# An antibody Fv against a DUF4325 domain-containing protein

The target is a DUF4325 domain-containing protein from Pseudomonadota.

Target sequence: MKSLIEINISKQFSREPAGRFPTDGPFCGEIFRKEFLIPALAQGERVVVILDGTEGYGSSFLDESFGGLVRNEGFNSEELHRRITIVSQEDESLSEEVWDYVDTAKPRAK

Starting heavy chain (HC) and light chain (LC), each numbered sequentially: VH: EVQLVESGGGLVQPGGSLRLSCAASGFDLDNYTISWVRQAPGKGLEWVASINPYNGRTDYADSVKGRFTISADTSKNTAYLQMNSLRAEDTAVYYCARSYGFSVALALWGQGTLVTVSS VL: DIQMTQSPSSLSASVGDRVTITCRASQDIIFLLAWYQQKPGKAPKLLIYSADQLESGVPSRFSGSGSGTDFTLTISSLQPEDFATYYCQQYWDTPYTFGQGTKVEIK

Co-folded model of the target and the binder:
Amino acid sequence: MKSLIEINISKQFSREPAGRFPTDGPFCGEIFRKEFLIPALAQGERVVVILDGTEGYGSSFLDESFGGLVRNEGFNSEELHRRITIVSQEDESLSEEVWDYVDTAKPRAK
Amino acid sequence: EVQLVESGGGLVQPGGSLRLSCAASGFDLDNYTISWVRQAPGKGLEWVASINPYNGRTDYADSVKGRFTISADTSKNTAYLQMNSLRAEDTAVYYCARSYGFSVALALWGQGTLVTVSS
Amino acid sequence: DIQMTQSPSSLSASVGDRVTITCRASQDIIFLLAWYQQKPGKAPKLLIYSADQLESGVPSRFSGSGSGTDFTLTISSLQPEDFATYYCQQYWDTPYTFGQGTKVEIK
Repeated sequence: MKSLIEINISKQFSREPAGRFPTDGPFCGEIFRKEFLIPALAQGERVVVILDGTEGYGSSFLDESFGGLVRNEGFNSEELHRRITIVSQEDESLSEEVWDYVDTAKPRAK
Repeated sequence: EVQLVESGGGLVQPGGSLRLSCAASGFDLDNYTISWVRQAPGKGLEWVASINPYNGRTDYADSVKGRFTISADTSKNTAYLQMNSLRAEDTAVYYCARSYGFSVALALWGQGTLVTVSS
Repeated sequence: DIQMTQSPSSLSASVGDRVTITCRASQDIIFLLAWYQQKPGKAPKLLIYSADQLESGVPSRFSGSGSGTDFTLTISSLQPEDFATYYCQQYWDTPYTFGQGTKVEIK
């Protein structure tokens, strides 16, 4: 297990991430969560996610990607604050938006 | 054993072409970003090109755009660098390298293959 | 393009010395910086990624620090096998530029 794993969305995932579910397109929040965030959290003690370099972010993408960790994947916000760092130099408010989705998300009933 | 092995280097005249190969063993090439880095004799390292198999993205240094093409054949677990319109300044040892997981940092390197462009 | 400037270009030190090499980026690269070691006739070897993360199998005498534009590689107690040239590389944005290298010679 590595102590730190980096994810650069614009380089490794898409310059145009958008939407929640695969029906919205191939670079949606559910796919990013399942194929990038979950494996990174399983392989690293800490995960840095770099938001810079895209054409922008919609609320649906960020909420499904990060809020979905709490709703669907069994994480709690305290663990995510400890383990995930968000980097967004182009728009520092995106980090606060991501944490708002994480902090307000509630586990869904199965 | 996890490794990368380059081949295809040699002597070529200016204006000529070569195709370099980077054969991967011990891992699936399509799960990693592959980069070519070159080093002219007695000089430093220069990044040349990268391919990301997840989204199909390729990136090139300005000095090689339009002349070099990076590609991968997952069925052969091999990446390629097609070099066209070669110039004397392209003379270098060419390394292929693999990034670690999601990072672009180059954790695994091949041994290099020498390309000499000379009349 | 992001320019990476290493300092010094070369140095000579004794076994056991603390050695410090710096790397400066022409713009903010946050911490997306790697350090490589290259011995004559060999491929580069990754030492440090993410500015301060030690790669697996690298001796603990190597450490990295810095963020933004100023970065440092430190060898806490130089060993004979550390004779090599050291390169930094930014991977914030393409082209993923390297520093010009620092040659370390053991007295």

Every structure and binding outcome here is computed, and nothing has been measured.

## CDR-H2, CDR-H3 and neighbouring loops

Round 1 combines HC R57N and LC Q53E. HC R57 hydrogen-bonds to the backbone of target S10 and lies near target K11 and R15, while LC Q53 contacts target S3 and L4. What happens to complex formation?

Prediction: It is favoured, and the variant becomes the running best. LC E53 keeps both contacts and adds a salt bridge to target R46, while HC N57 only grazes the target. Relieving repulsion between positive charges and adding a charge pair could both help.

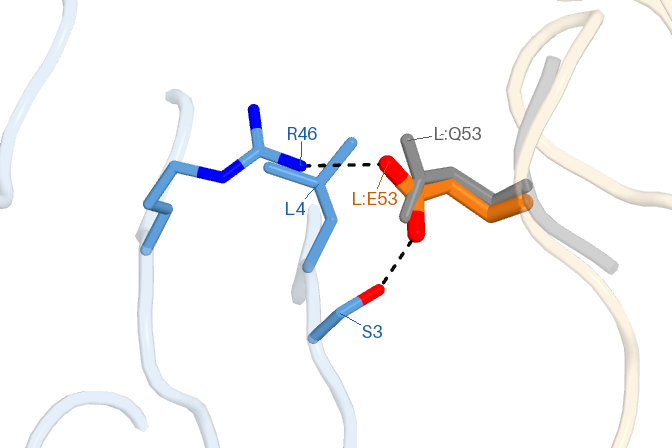
LC Q53E near target S3, L4 and R46, with the old side chain gray, the new one orange and target residues blue. Here and below, any dashes link polar atoms that lie close in one sampled model; the discussion ignores those that don't recur across predictions.

Round 2 makes HC N31R and HC G101F, at positions with no steady target contact. How does this affect recognition?

Prediction: Recognition improves, and both changes are kept. HC F101 makes a backbone hydrogen bond to target Q12, while HC R31 forms no steady contact. Replacing flexible glycine may settle CDR-H3, though neither change is tested alone.

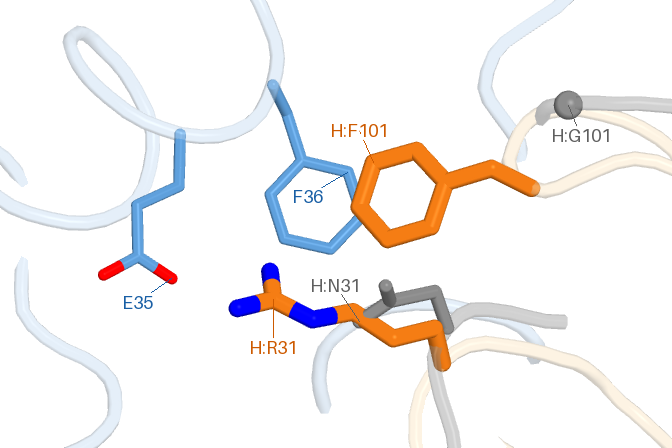
HC G101F and HC N31R, with target E35 and F36.

Round 3 pairs HC N57H with HC F102L. HC N57 rests against target R15, and HC F102 against target I5, F36, P39 and A40. Does the pair reduce binding?

Prediction: Yes, so the running best stands. HC H57 hydrogen-bonds to target R15 and HC L102 keeps most of the packing, but HC F101 loses its bond to target Q12. Leucine may fill this hydrophobic patch less well, although the histidine could also be responsible.

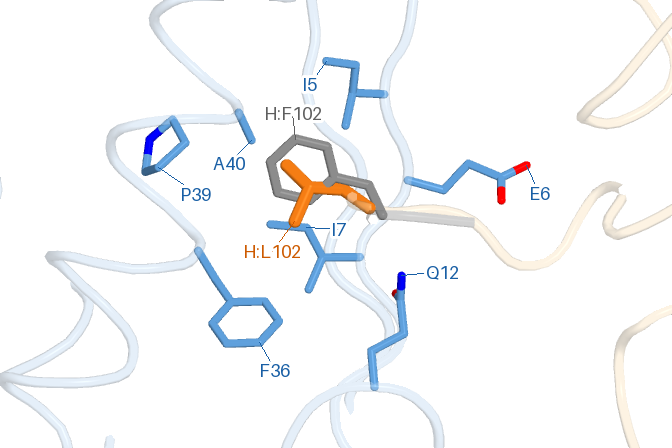
HC F102L among target I5, F36, P39 and A40.

## The heavy chain around target K11 to R15

Round 4 tries HC N55D and LC T94I. HC N55 hydrogen-bonds to the backbone of target F13 and packs against target F13 and F27, while LC T94 brushes target K11. What would you anticipate for binding?

Prediction: A decline, and neither change is kept. HC D55 bonds to the backbone of target R15 instead, and target K11 switches its salt bridge from LC D93 to HC D59. Aspartate lacks asparagine's side-chain hydrogen-bond donor, which may explain the rearrangement.

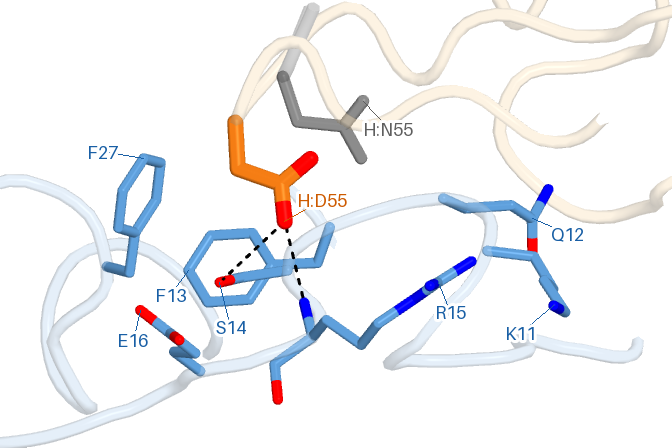
HC N55D beside target F13, S14, R15 and F27.

Round 5 makes HC Y54V alone. The tyrosine lies against target F13, F27 and F36 and hydrogen-bonds to target E35. Is the variant a stronger or weaker candidate?

Prediction: Far weaker, so the tyrosine stays. Valine reaches only target F13, and HC N55 and N57 also lose packing. This site seems to need a ring that spans the aromatic cluster, with a hydroxyl for the glutamate.

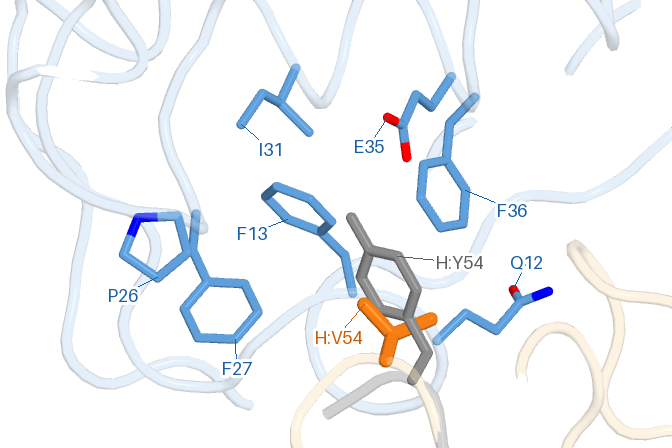
HC Y54V facing target F13, F27, E35 and F36.

Round 6 combines HC N55S, at the residue bonded to the backbone of target F13, with LC I30N, at a residue touching target Q89. How does complex formation respond?

Prediction: It is disfavoured, and both changes are dropped. HC S55 bonds to the backbone of target K11 instead, HC Y54 loses its bond to target E35, and LC N30 makes little contact. As in round 4, losing the link to target F13 is a plausible cost.

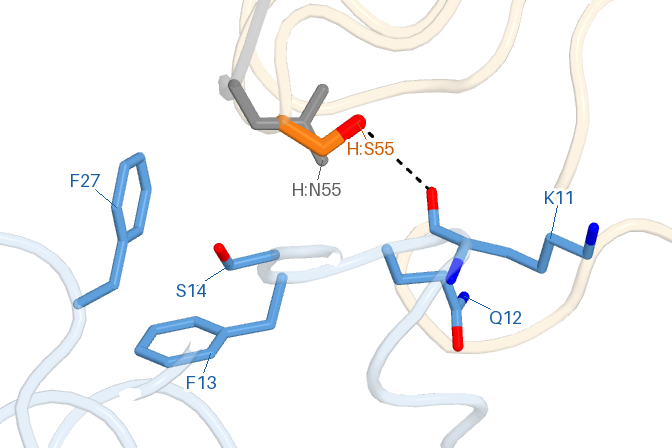
HC N55S near target K11, F13 and F27.

Round 7 introduces HC T33I and HC V104I. HC T33 has no steady contact, and HC V104 just reaches target Q12. What becomes of recognition?

Prediction: It improves, giving a new running best. Both isoleucines pack against target K11, and HC I104 also against target Q12. These polar residues have hydrocarbon stems, which the larger hydrophobic side chains probably cover better.

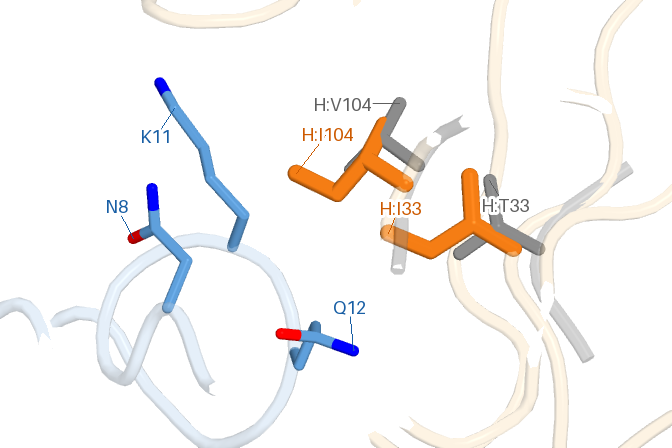
HC V104I and HC T33I beside target N8, K11 and Q12.

Round 8 pairs HC Y54N with LC D28N. HC Y54 holds target F13, F27, F36 and E35, while LC D28 skims target Q89. Is binding reduced?

Prediction: Yes, and the running best is unchanged. HC N54 retains only a faint touch on target F27, and LC N28 stays marginal. Given round 5, the missing tyrosine is the likely cause.

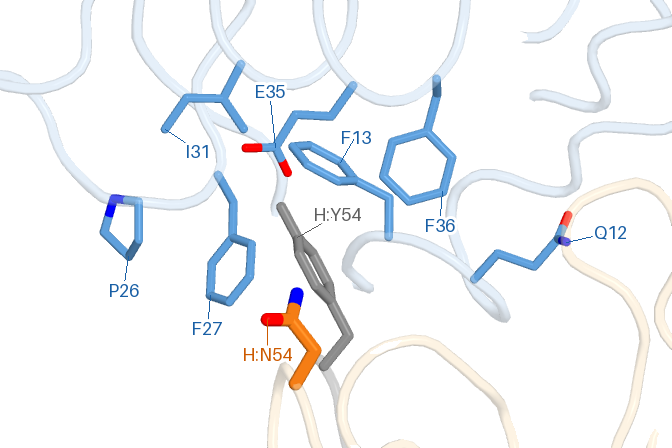
HC Y54N facing target F13, F27, E35 and F36.

Round 9 makes HC N57D, where the asparagine leans on target R15. What would you expect for binding?

Prediction: Essentially no change, so the asparagine remains. HC D57 gains a salt bridge to target R15, while HC I33 loses its packing on target K11. The new charge pair may only repay the cost of shedding water.

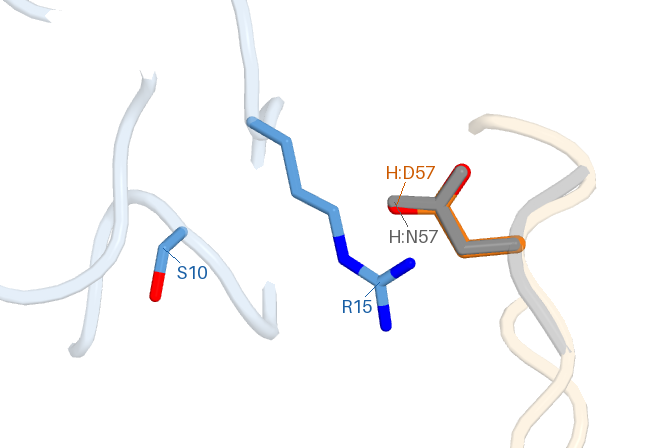
HC N57D with target S10 and R15.

## The light-chain loops and the target's strands

Round 10 tries LC F31H and LC Y91F. LC F31 sits on target L4 and V48, and LC Y91 hydrogen-bonds to target E6. Does this make a stronger or weaker candidate?

Prediction: A much weaker one, which is set aside. LC F91, lacking the hydroxyl, has no steady contact. LC H31 bonds to target E6 but leaves target L4. Both the lost tyrosine bond and a more polar ring on a hydrophobic strand could contribute.

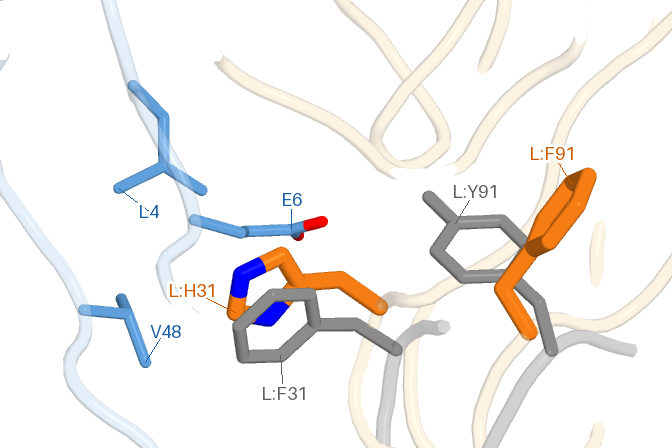
LC F31H and LC Y91F around target L4, E6 and V48.

Round 11 makes LC I30V, shortening a side chain that now touches target V87. What follows for complex formation?

Prediction: It is about the same, and the isoleucine is retained. Valine only brushes target Q89, suggesting that this edge contact contributes little.

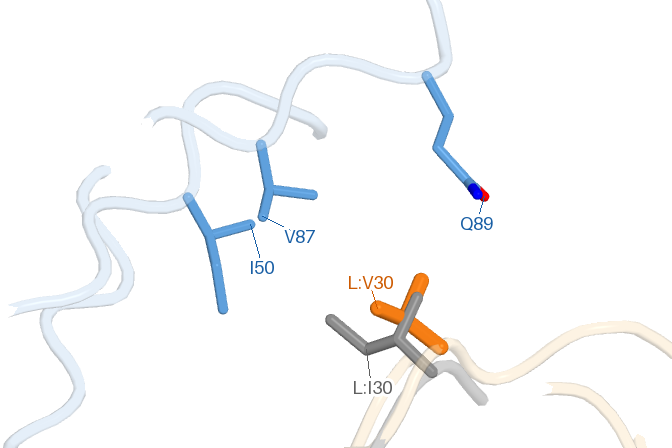
LC I30V near target I50, V87 and Q89.

Round 12 combines HC N52G and LC W92K. HC N52 hydrogen-bonds to the backbone of target K11 and Q12, and LC W92 covers target I50, D52 and Q89. How does recognition fare?

Prediction: It suffers greatly, and neither change survives. Both new residues make only glancing contact, the lysine forms no salt bridge with target D52, and HC N55 loses its bond to target F13. Lost hydrogen bonds and lost aromatic packing may share the blame.

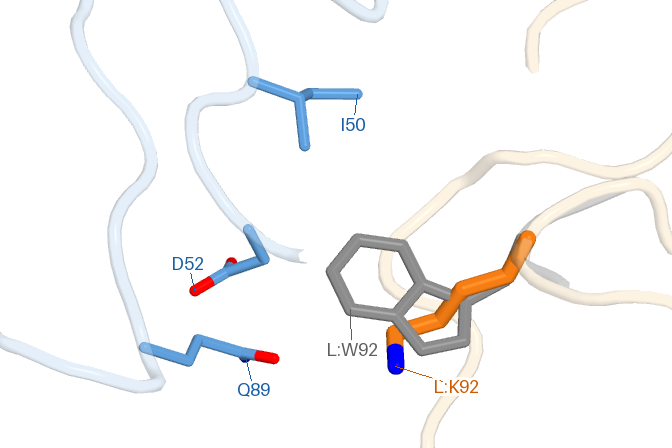
LC W92K near target I50, D52 and Q89.

Round 13 makes HC F102R and LC F31D. HC F102 now packs against target I5 and shares a backbone hydrogen bond with target E6, while LC F31 covers target L4 and V48. Does binding fall?

Prediction: Yes, sharply, and the running best stands. The variant has no reliable modelled placement on the target, so its contacts are unknown. Putting charges against hydrophobic strand residues is a likely problem.

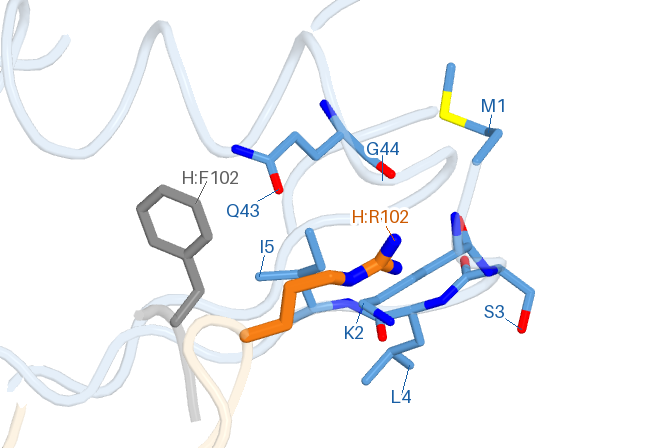
HC F102R near target K2, L4 and I5, with the variant laid onto the earlier design's pose.

## The heavy-chain rim

Round 14 makes HC Y100S, where the tyrosine lightly touches target Q12. What do you anticipate for binding?

Prediction: An improvement, and the serine joins the running best. It also just grazes target Q12. HC F101 gains contact with target A40 and LC I30 with target Q89, while HC S103 loses its hydrogen bond to target E6 and LC F31 leaves target L4. Removing bulk may let CDR-H3 settle, but these mixed shifts give no clear explanation.

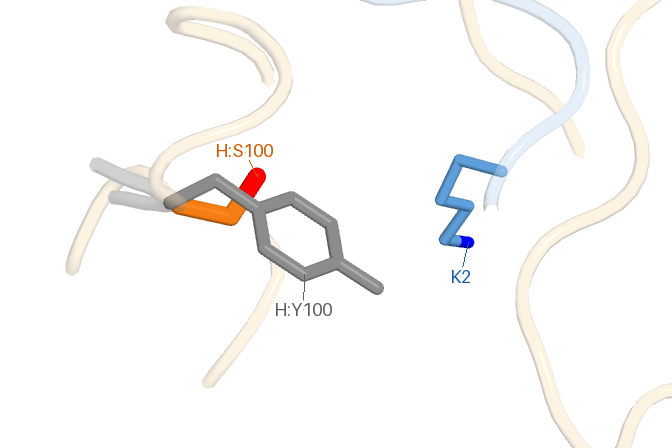
HC Y100S with target K2.

Round 15 pairs HC D30S with HC Y32H, at positions without steady target contact. Would the variant be stronger or weaker?

Prediction: Neither, it seems, so it is not adopted. Both new residues also stay clear of the target, which probably explains the tolerance.

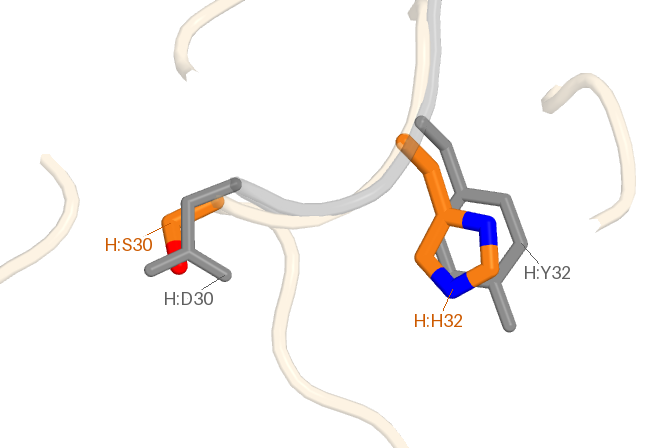
HC D30S and HC Y32H, with no target residue close enough to draw.

Round 16 makes HC D28T and HC P53L, again without steady contacts beforehand. What is the effect on complex formation?

Prediction: It is essentially unaffected, and the running best stays. Neither replacement engages the target, and small contact shifts elsewhere appear to balance out.

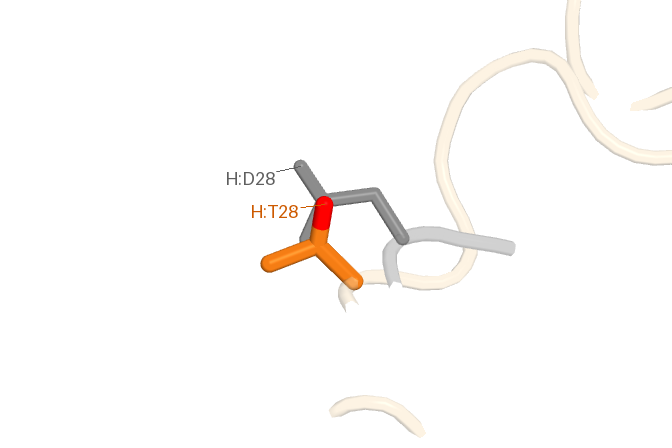
HC D28T, with no target residue near enough to show.

## The whole interface

The overall best comes from round 14 and carries HC N31R, T33I, R57N, Y100S, G101F and V104I, with LC Q53E. It is predicted to bind far better than the starting design, with a confidently modelled interface.

Final sequences: VH: EVQLVESGGGLVQPGGSLRLSCAASGFDLDRYIISWVRQAPGKGLEWVASINPYNGNTDYADSVKGRFTISADTSKNTAYLQMNSLRAEDTAVYYCARSSFFSIALALWGQGTLVTVSS VL: DIQMTQSPSSLSASVGDRVTITCRASQDIIFLLAWYQQKPGKAPKLLIYSADELESGVPSRFSGSGSGTDFTLTISSLQPEDFATYYCQQYWDTPYTFGQGTKVEIK

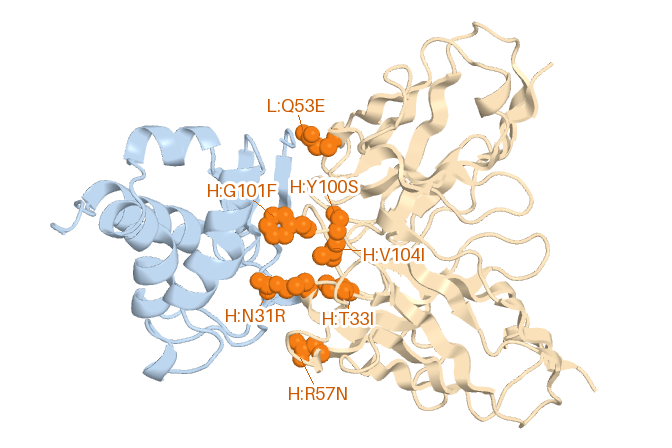
The final complex, with the target pale blue, the binder pale orange and side chains that differ from the start as orange spheres.

The predictions favour aromatic rings on the target's hydrophobic patches. The clearest case is tyrosine at HC 54, spanning target F13, F27 and F36 and bonding to target E35. In the final model, HC F101 covers target I5, P39 and A40, HC F102 meets target I5, and LC F31 sits on target V48 and V87. LC W92 lies against target D52 and Q89.

The favoured polar contacts are asparagines at HC 52 and 55 for the backbone of target K11 to F13, and hydroxyls at LC 50 and 91 for target E6. Isoleucines at HC 33 and 104 suit the stem of target K11, and a small serine suits HC 100. Opposite charges meet around the rim: LC E53 with target R46, LC E55 with target K2, HC D59 with target R15, and HC R31 with target E35. Much of this evidence comes from paired changes, so individual contributions remain uncertain.

The predictions argue against shrinking or charging the contacting aromatics, replacing the two backbone-binding asparagines, or placing a positive charge beside target K11 and R15. An extra salt bridge alone need not help.